Fitting a nanobody to an AsnC/Lrp ligand-binding domain

An aspartate on a beta strand, ringed by hydrogen bonds from the starting binder, marks this site on the transcription regulator AsnC/Lrp ligand binding domain-containing protein of a Thorarchaeota archaeon. The binder is a nanobody (VHH). Every structure and effect on binding described here is computed rather than measured.

Target sequence: MSMPIVFVGIKTHPGQSDAVRDALSSREEVRSICKLYAGQYDVVMVIEVPSLEKYHEFVACVLADHEGVIDFESFIAV

Starting nanobody: QVQLQESGGGLVQAGGSLRLSCAASGRTFRAYIMGWFRQAPGKEREFVAAISRGAGRTNYADSVKGRFTISRDNAKNTVYLQMNSLKPEDTAVYYCAAGLFTIFSEDYDYWGQGTQVTVSS

This is the structural model for those sequences.
Amino acid sequence: MSMPIVFVGIKTHPGQSDAVRDALSSREEVRSICKLYAGQYDVVMVIEVPSLEKYHEFVACVLADHEGVIDFESFIAV
Amino acid sequence: QVQLQESGGGLVQAGGSLRLSCAASGRTFRAYIMGWFRQAPGKEREFVAAISRGAGRTNYADSVKGRFTISRDNAKNTVYLQMNSLKPEDTAVYYCAAGLFTIFSEDYDYWGQGTQVTVSS
């Protein structure tokens, strides 16, 4: 049974990186998360999901709906 | 799942402009990176443009840079391709695509049926 691991870079609205990190850190899918000091992203996290279908659900329901999130990119690993 | 339908293709003279639209139906359009590809007769399908989920980043093929603009309206579940300064070499079937990863990926999961663009000299 394969458990995809996904690296996610998140761009947040100004002043929202703490709120986004805190909201996401409570999710069971999130294995680690931290704020970034500088660069293209404000928050980076590693998530573990049981399938690509569950990955789609997480991004649609959690990331895409979060008001503090401007944009994000994901890199899937095996 | 997402279903994609392109529109806006047609015949246009060289130097002219067209705007393609791609309407998405189904769930979670805003969760997808959107792209445009094209395929001319007898050629391989080629990348044209891509836009990130929040529209903050874009990627273009060198052959269309400065002439084409990709955009999206997440409230309308629609992605657009504004094509200016059209050349006969732009003649192709244009496909809309939706992907899950980055704007630099060529692996897109969902594809439209295509819309024909013909540029006459």

Residues are numbered sequentially along each chain, not by an antibody scheme. The aspartate is the target's Asp71, on a strand running from Ile70 to Ile76, and the site also takes in helical residues such as Tyr55, His56 and Ala60. Each step changes one nanobody residue and is compared with the reference, the best design so far.

What happens when Arg30 to Trp is tried in CDR1? The arginine forms a salt bridge with the target's Asp65 and hydrogen-bonds to the backbone of Ala64.

Result: The variant is a poorer predicted binder and is set aside. It has no reliable pose, so whether the lost charge or the bulky ring is responsible remains open.

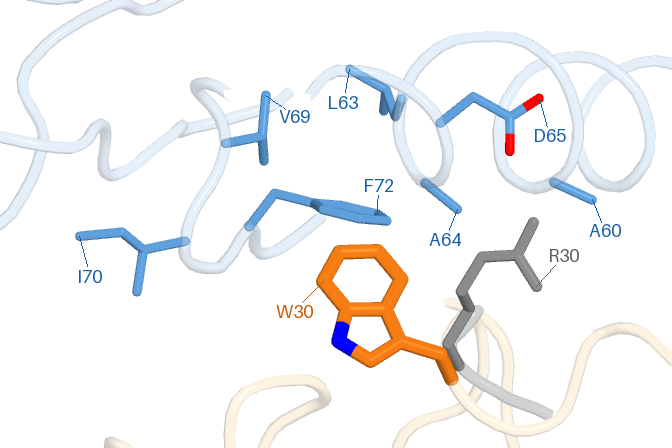
Arg30 to Trp near the target's Ala64 and Asp65, with the old side chain in gray, the new one in orange and target residues in blue. The close-ups each come from a single predicted structure, whose polar contacts are dashed; the description keeps to bonds found in a majority of the models.

How does Arg53 to Leu fare in CDR2? This arginine lies against the target's Phe72 and hydrogen-bonds to its backbone, while its own backbone bonds to Asp71.

Result: The modelled interaction gets weaker, and Arg53 stays. The complex cannot be placed with confidence, but a leucine side chain has no donor to offer the target's backbone, which may explain the loss.

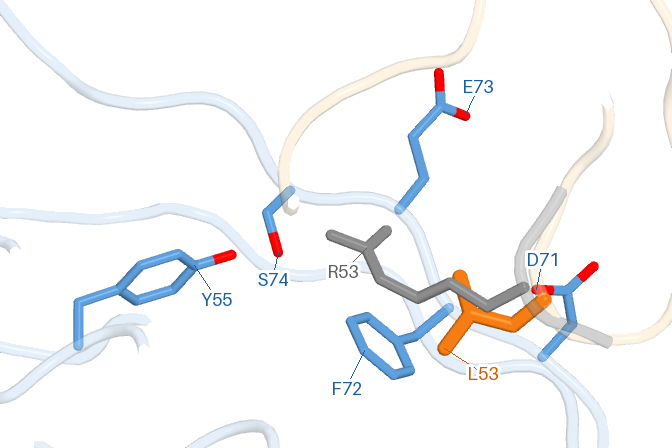
Arg53 to Leu beside the target's Asp71 and Phe72.

What about Arg53 to Trp, which puts an aromatic ring where the arginine meets the target's Phe72?

Result: This ranks worse and is dropped, with no dependable pose. Tryptophan has a donor, but its rigid ring probably cannot reach the backbone as a flexible arginine does.

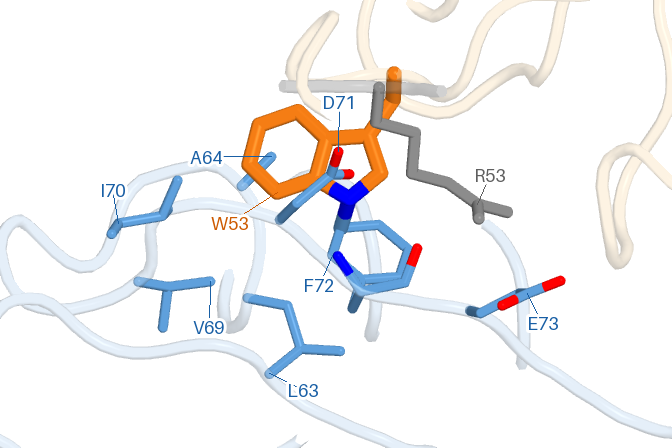
Arg53 to Trp with the target's Ala64 and Val69 to Glu73.

What does Ser52 to Ile do in CDR2, where the serine hydrogen-bonds to the target's Asp71?

Result: The change is predicted to weaken binding, so the serine remains. The pose is uncertain, though trading a hydroxyl for a branched hydrocarbon would plausibly leave the carboxylate short of a partner.

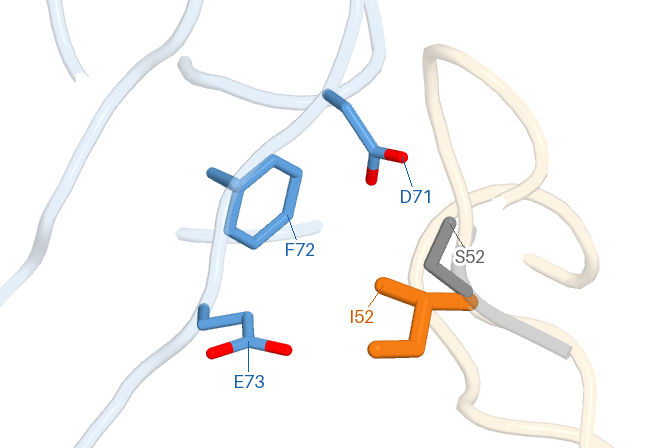
Ser52 to Ile, laid onto the earlier design's pose, near the target's Asp71.

What follows from Phe101 to Lys in CDR3? The ring rests on the target's Ile76, and the residue pairs backbone to backbone with Ser74.

Result: The lysine variant ranks worse and is not kept. No convincing arrangement emerges, and a charged amine seems ill suited to the greasy surface around Ile76.

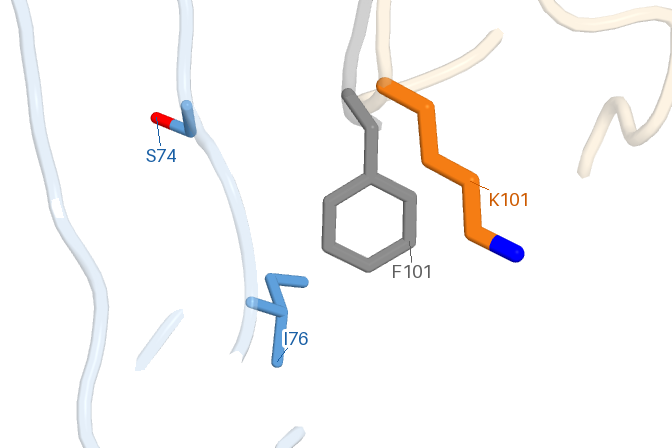
Phe101 to Lys beside the target's Ser74 and Ile76.

How does Ser52 to Arg compare, with a positive charge replacing the hydroxyl that bonds to the target's Asp71?

Result: It is a poorer predicted binder, and the reference stands. Without a trustworthy pose the reason is a guess, but arginine may be too long for this spot despite its complementary charge.

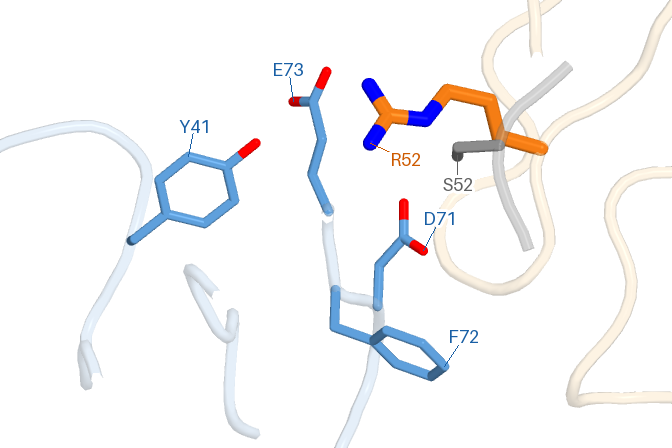
Ser52 to Arg near the target's Tyr41, Asp71 and Glu73.

What comes of Thr102 to Asn in CDR3, where the threonine sits against the target's Glu73 and Phe75?

Result: The modelled interaction gets much stronger, and this design becomes the reference. Asn102 keeps those contacts and adds a hydrogen bond to the backbone of the target's Ser74. Its amide reaches farther than the threonine hydroxyl and likely fastens CDR3 more firmly to the strand.

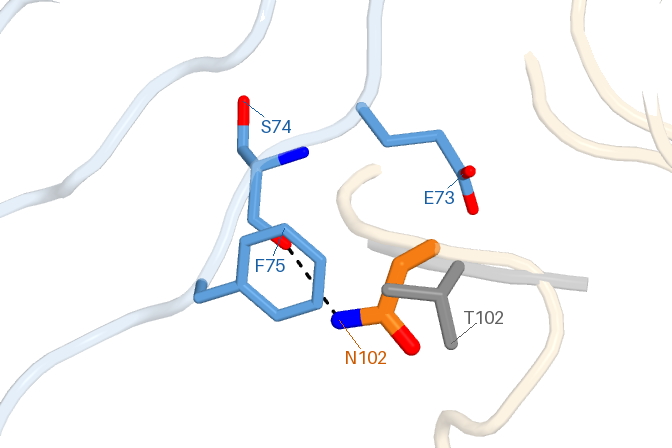
Thr102 to Asn with the target's Glu73, Ser74 and Phe75.

What is the effect of Phe101 to Trp? In the current reference, the phenylalanine touches the target's Leu52, Tyr55, Ser74 and Ile76 and pairs with the Ser74 backbone.

Result: The variant is a better predicted binder and is carried forward. Trp101 preserves all of this and also reaches the target's Val6. The larger ring appears to fill the hydrophobic space between helix and strands more completely.

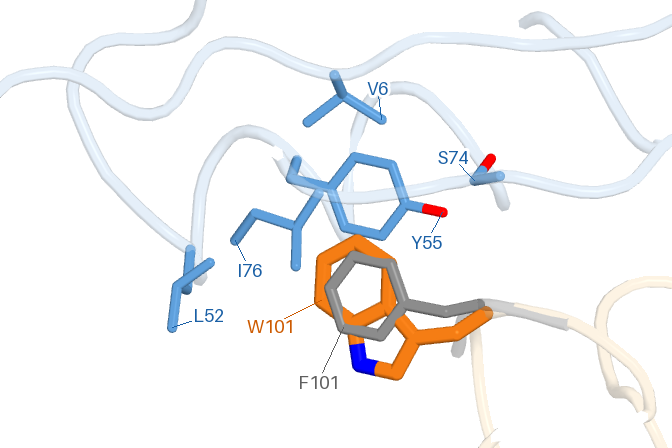
Phe101 to Trp among the target's Val6, Leu52, Tyr55, Ser74 and Ile76.

Where does Ser52 to Leu lead, given the nanobody serine's hydrogen bond to the target's Asp71?

Result: It ranks far worse and is discarded, with no settled pose. Isoleucine, arginine and leucine are all larger than serine and lack its hydroxyl, which suggests that the position needs a small hydrogen-bonding group.

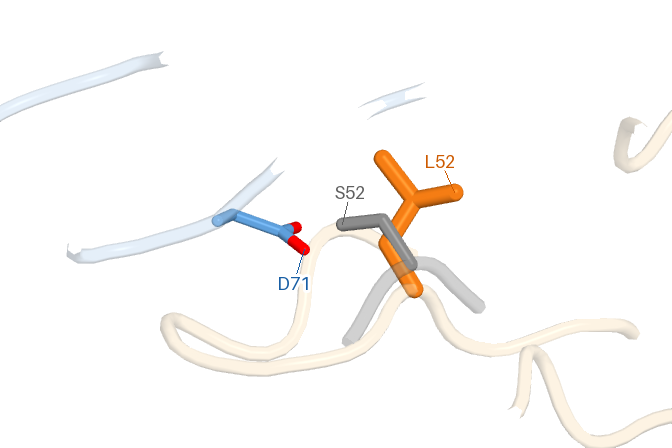
Ser52 to Leu next to the target's Asp71.

What happens with Gly54 to Ile in CDR2? The glycine's backbone hydrogen-bonds to the target's Asp71.

Result: The change is predicted to weaken binding sharply, and Gly54 is retained. The model gives no firm placement. A branched side chain may crowd the target or prevent the loop from curling around the aspartate.

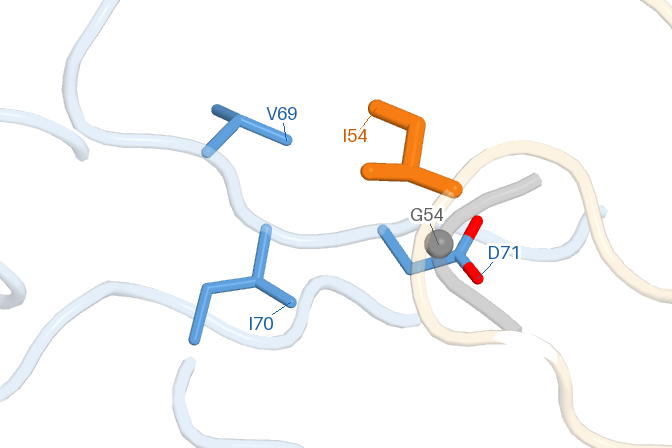
Gly54 to Ile near the target's Val69, Ile70 and Asp71.

How does Ile103 to Val fare in CDR3? The isoleucine leans on the target's Glu73 and hydrogen-bonds to it through its own backbone.

Result: The ranking is about the same, so the reference keeps isoleucine. Valine holds the backbone bond but loses the packing, implying that this side-chain contact contributes little.

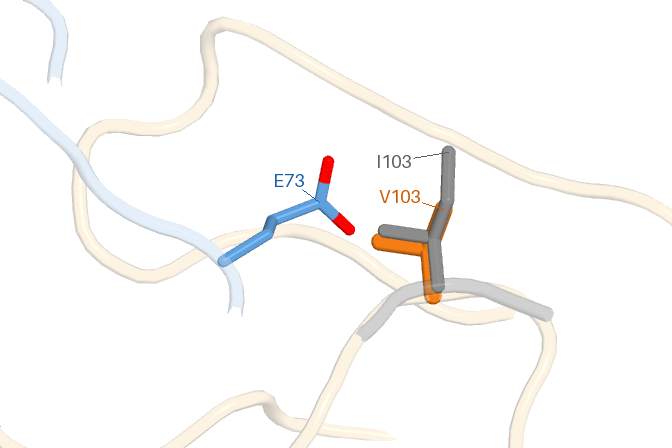
Ile103 to Val beside the target's Glu73.

What does Leu100 to Tyr do in CDR3? The leucine contacts the target's His56, and its backbone hydrogen-bonds to Tyr55.

Result: The change is predicted to strengthen binding and joins the reference. Tyr100 keeps the backbone bond and spreads across the target's Tyr55, His56 and Val59. That broader cover of the helix seems to outweigh the loss of a hydrogen bond between the nanobody's Tyr32 and the target's His56.

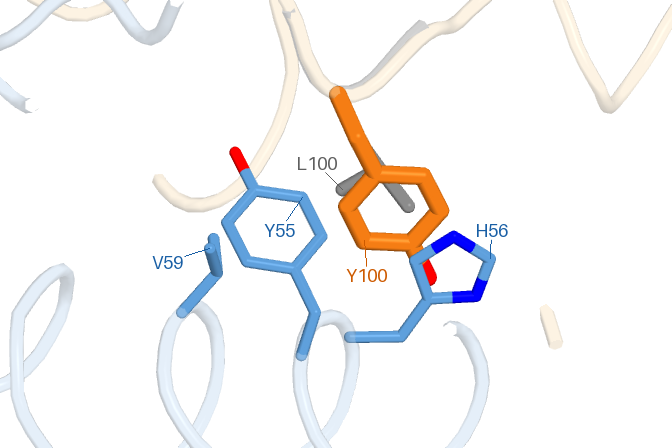
Leu100 to Tyr against the target's Tyr55, His56 and Val59.

How does Arg53 to Trp behave in this updated reference? The arginine still bonds to the target's Asp71 and both packs against and bonds to Phe72.

Result: The modelled interaction gets much weaker, and the change is rejected. Trp53 touches the target's Ala64 and Val69 through Phe72 and keeps the Asp71 bond, but the bond to the Phe72 backbone is gone. The nanobody's Ala31 and Arg57 also stop packing on the target's Ala60 and Glu73, respectively. Wider hydrophobic contact apparently cannot make up for the missing bond and disturbed neighbors.

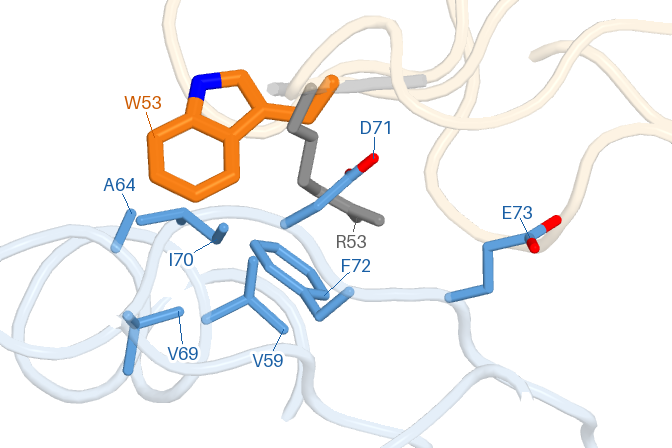
Arg53 to Trp among the target's Ala64, Val69, Ile70, Asp71 and Phe72.

What about Ile103 to Tyr, at the residue that meets the target's Glu73 through both side chain and backbone?

Result: The variant is a much poorer predicted binder and goes no further. Its pose is unreliable. Since the smaller valine is tolerated, the ring may simply be too bulky here.

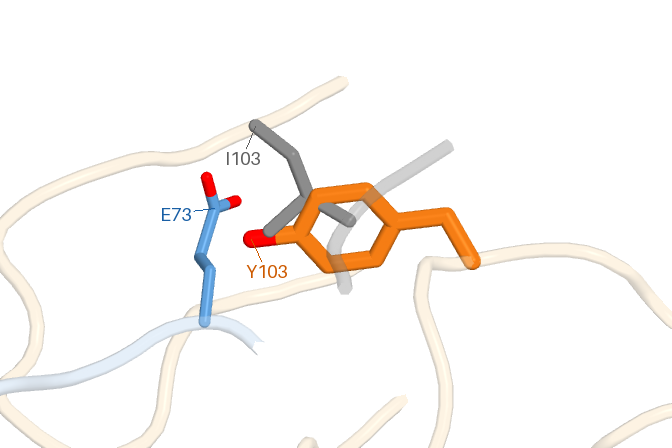
Ile103 to Tyr beside the target's Glu73.

What follows from Trp101 to Phe, now that Tyr100 is next door? The tryptophan contacts the target's Val6, Leu52, Tyr55, Ser74 and Ile76.

Result: The design ranks worse, so Trp101 stays. Phenylalanine keeps the backbone pairing with Ser74 but packs only on Tyr55 and Ile76, while the nanobody's Arg57 gains contact with the target's Gln40. The comparison supports the idea that the larger ring fills this space better.

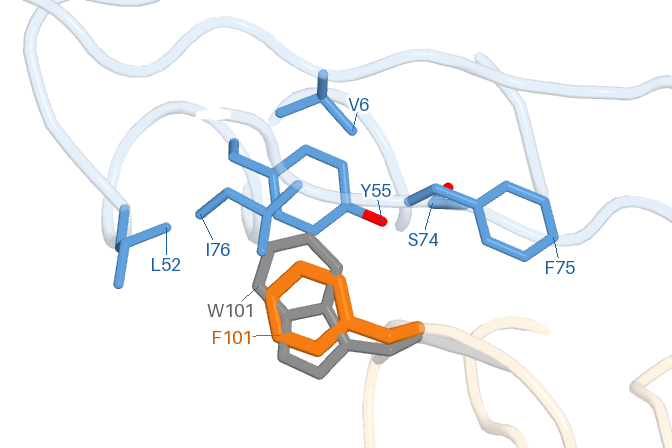
Trp101 to Phe with the target's Val6, Leu52, Tyr55 and Ile76.

What is the effect of Arg30 to Leu, replacing the residue that pairs with the target's Asp65 and bonds to the Ala64 backbone?

Result: The modelled interaction is essentially unchanged, and the reference keeps Arg30. Leucine only grazes the target's Ala64 and Phe72. The salt bridge therefore looks dispensable in this design, and the earlier loss with tryptophan may reflect its bulk or the different background.

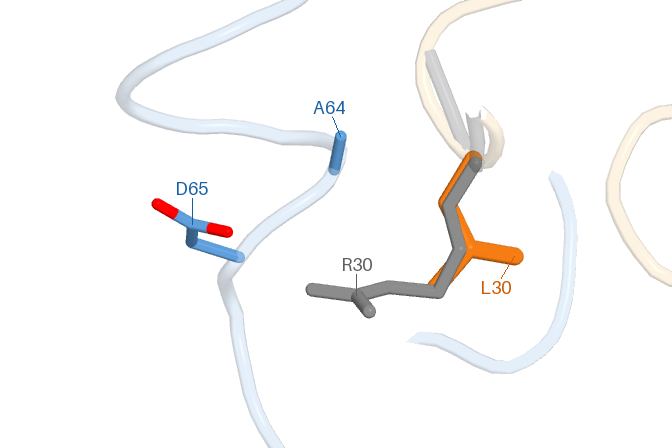
Arg30 to Leu near the target's Ala64 and Asp65.

The best design overall combines Leu100 to Tyr, Phe101 to Trp and Thr102 to Asn, all in CDR3. It ranks far better than the start, and its interface is predicted with confidence.

Final nanobody: QVQLQESGGGLVQAGGSLRLSCAASGRTFRAYIMGWFRQAPGKEREFVAAISRGAGRTNYADSVKGRFTISRDNAKNTVYLQMNSLKPEDTAVYYCAAGYWNIFSEDYDYWGQGTQVTVSS

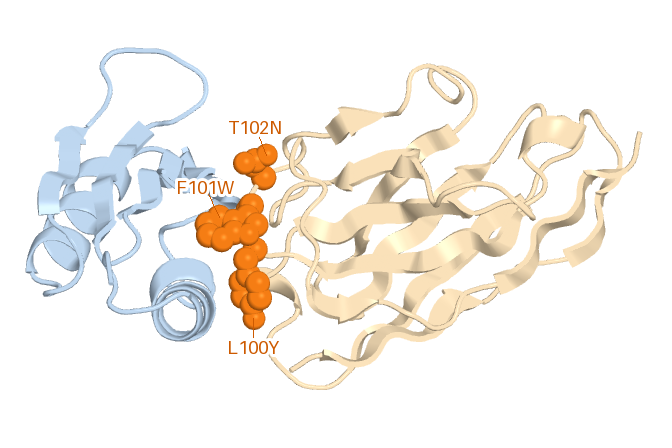
The final complex, with the target in pale blue, the nanobody in pale orange and side chains that differ from the start as orange spheres.

The predictions favor a binder that hydrogen-bonds along the target's strand from Asp71 to Ser74 and covers the neighboring hydrophobic surface with aromatic rings. In CDR3, that means tyrosine at 100 against the helix, tryptophan at 101 reaching the target's Val6, Leu52 and Ile76, asparagine at 102 bonding to the Ser74 backbone, and a modest aliphatic residue at 103. In CDR2, they favor a small hydroxyl at 52 and glycine at 54 around the target's Asp71, with arginine at 53 to reach the Phe72 backbone. Nanobody position 30 accepts arginine or leucine. They disfavor larger residues at 52 and 54, leucine or tryptophan at 53, lysine at 101, and bulky rings at 30 or 103.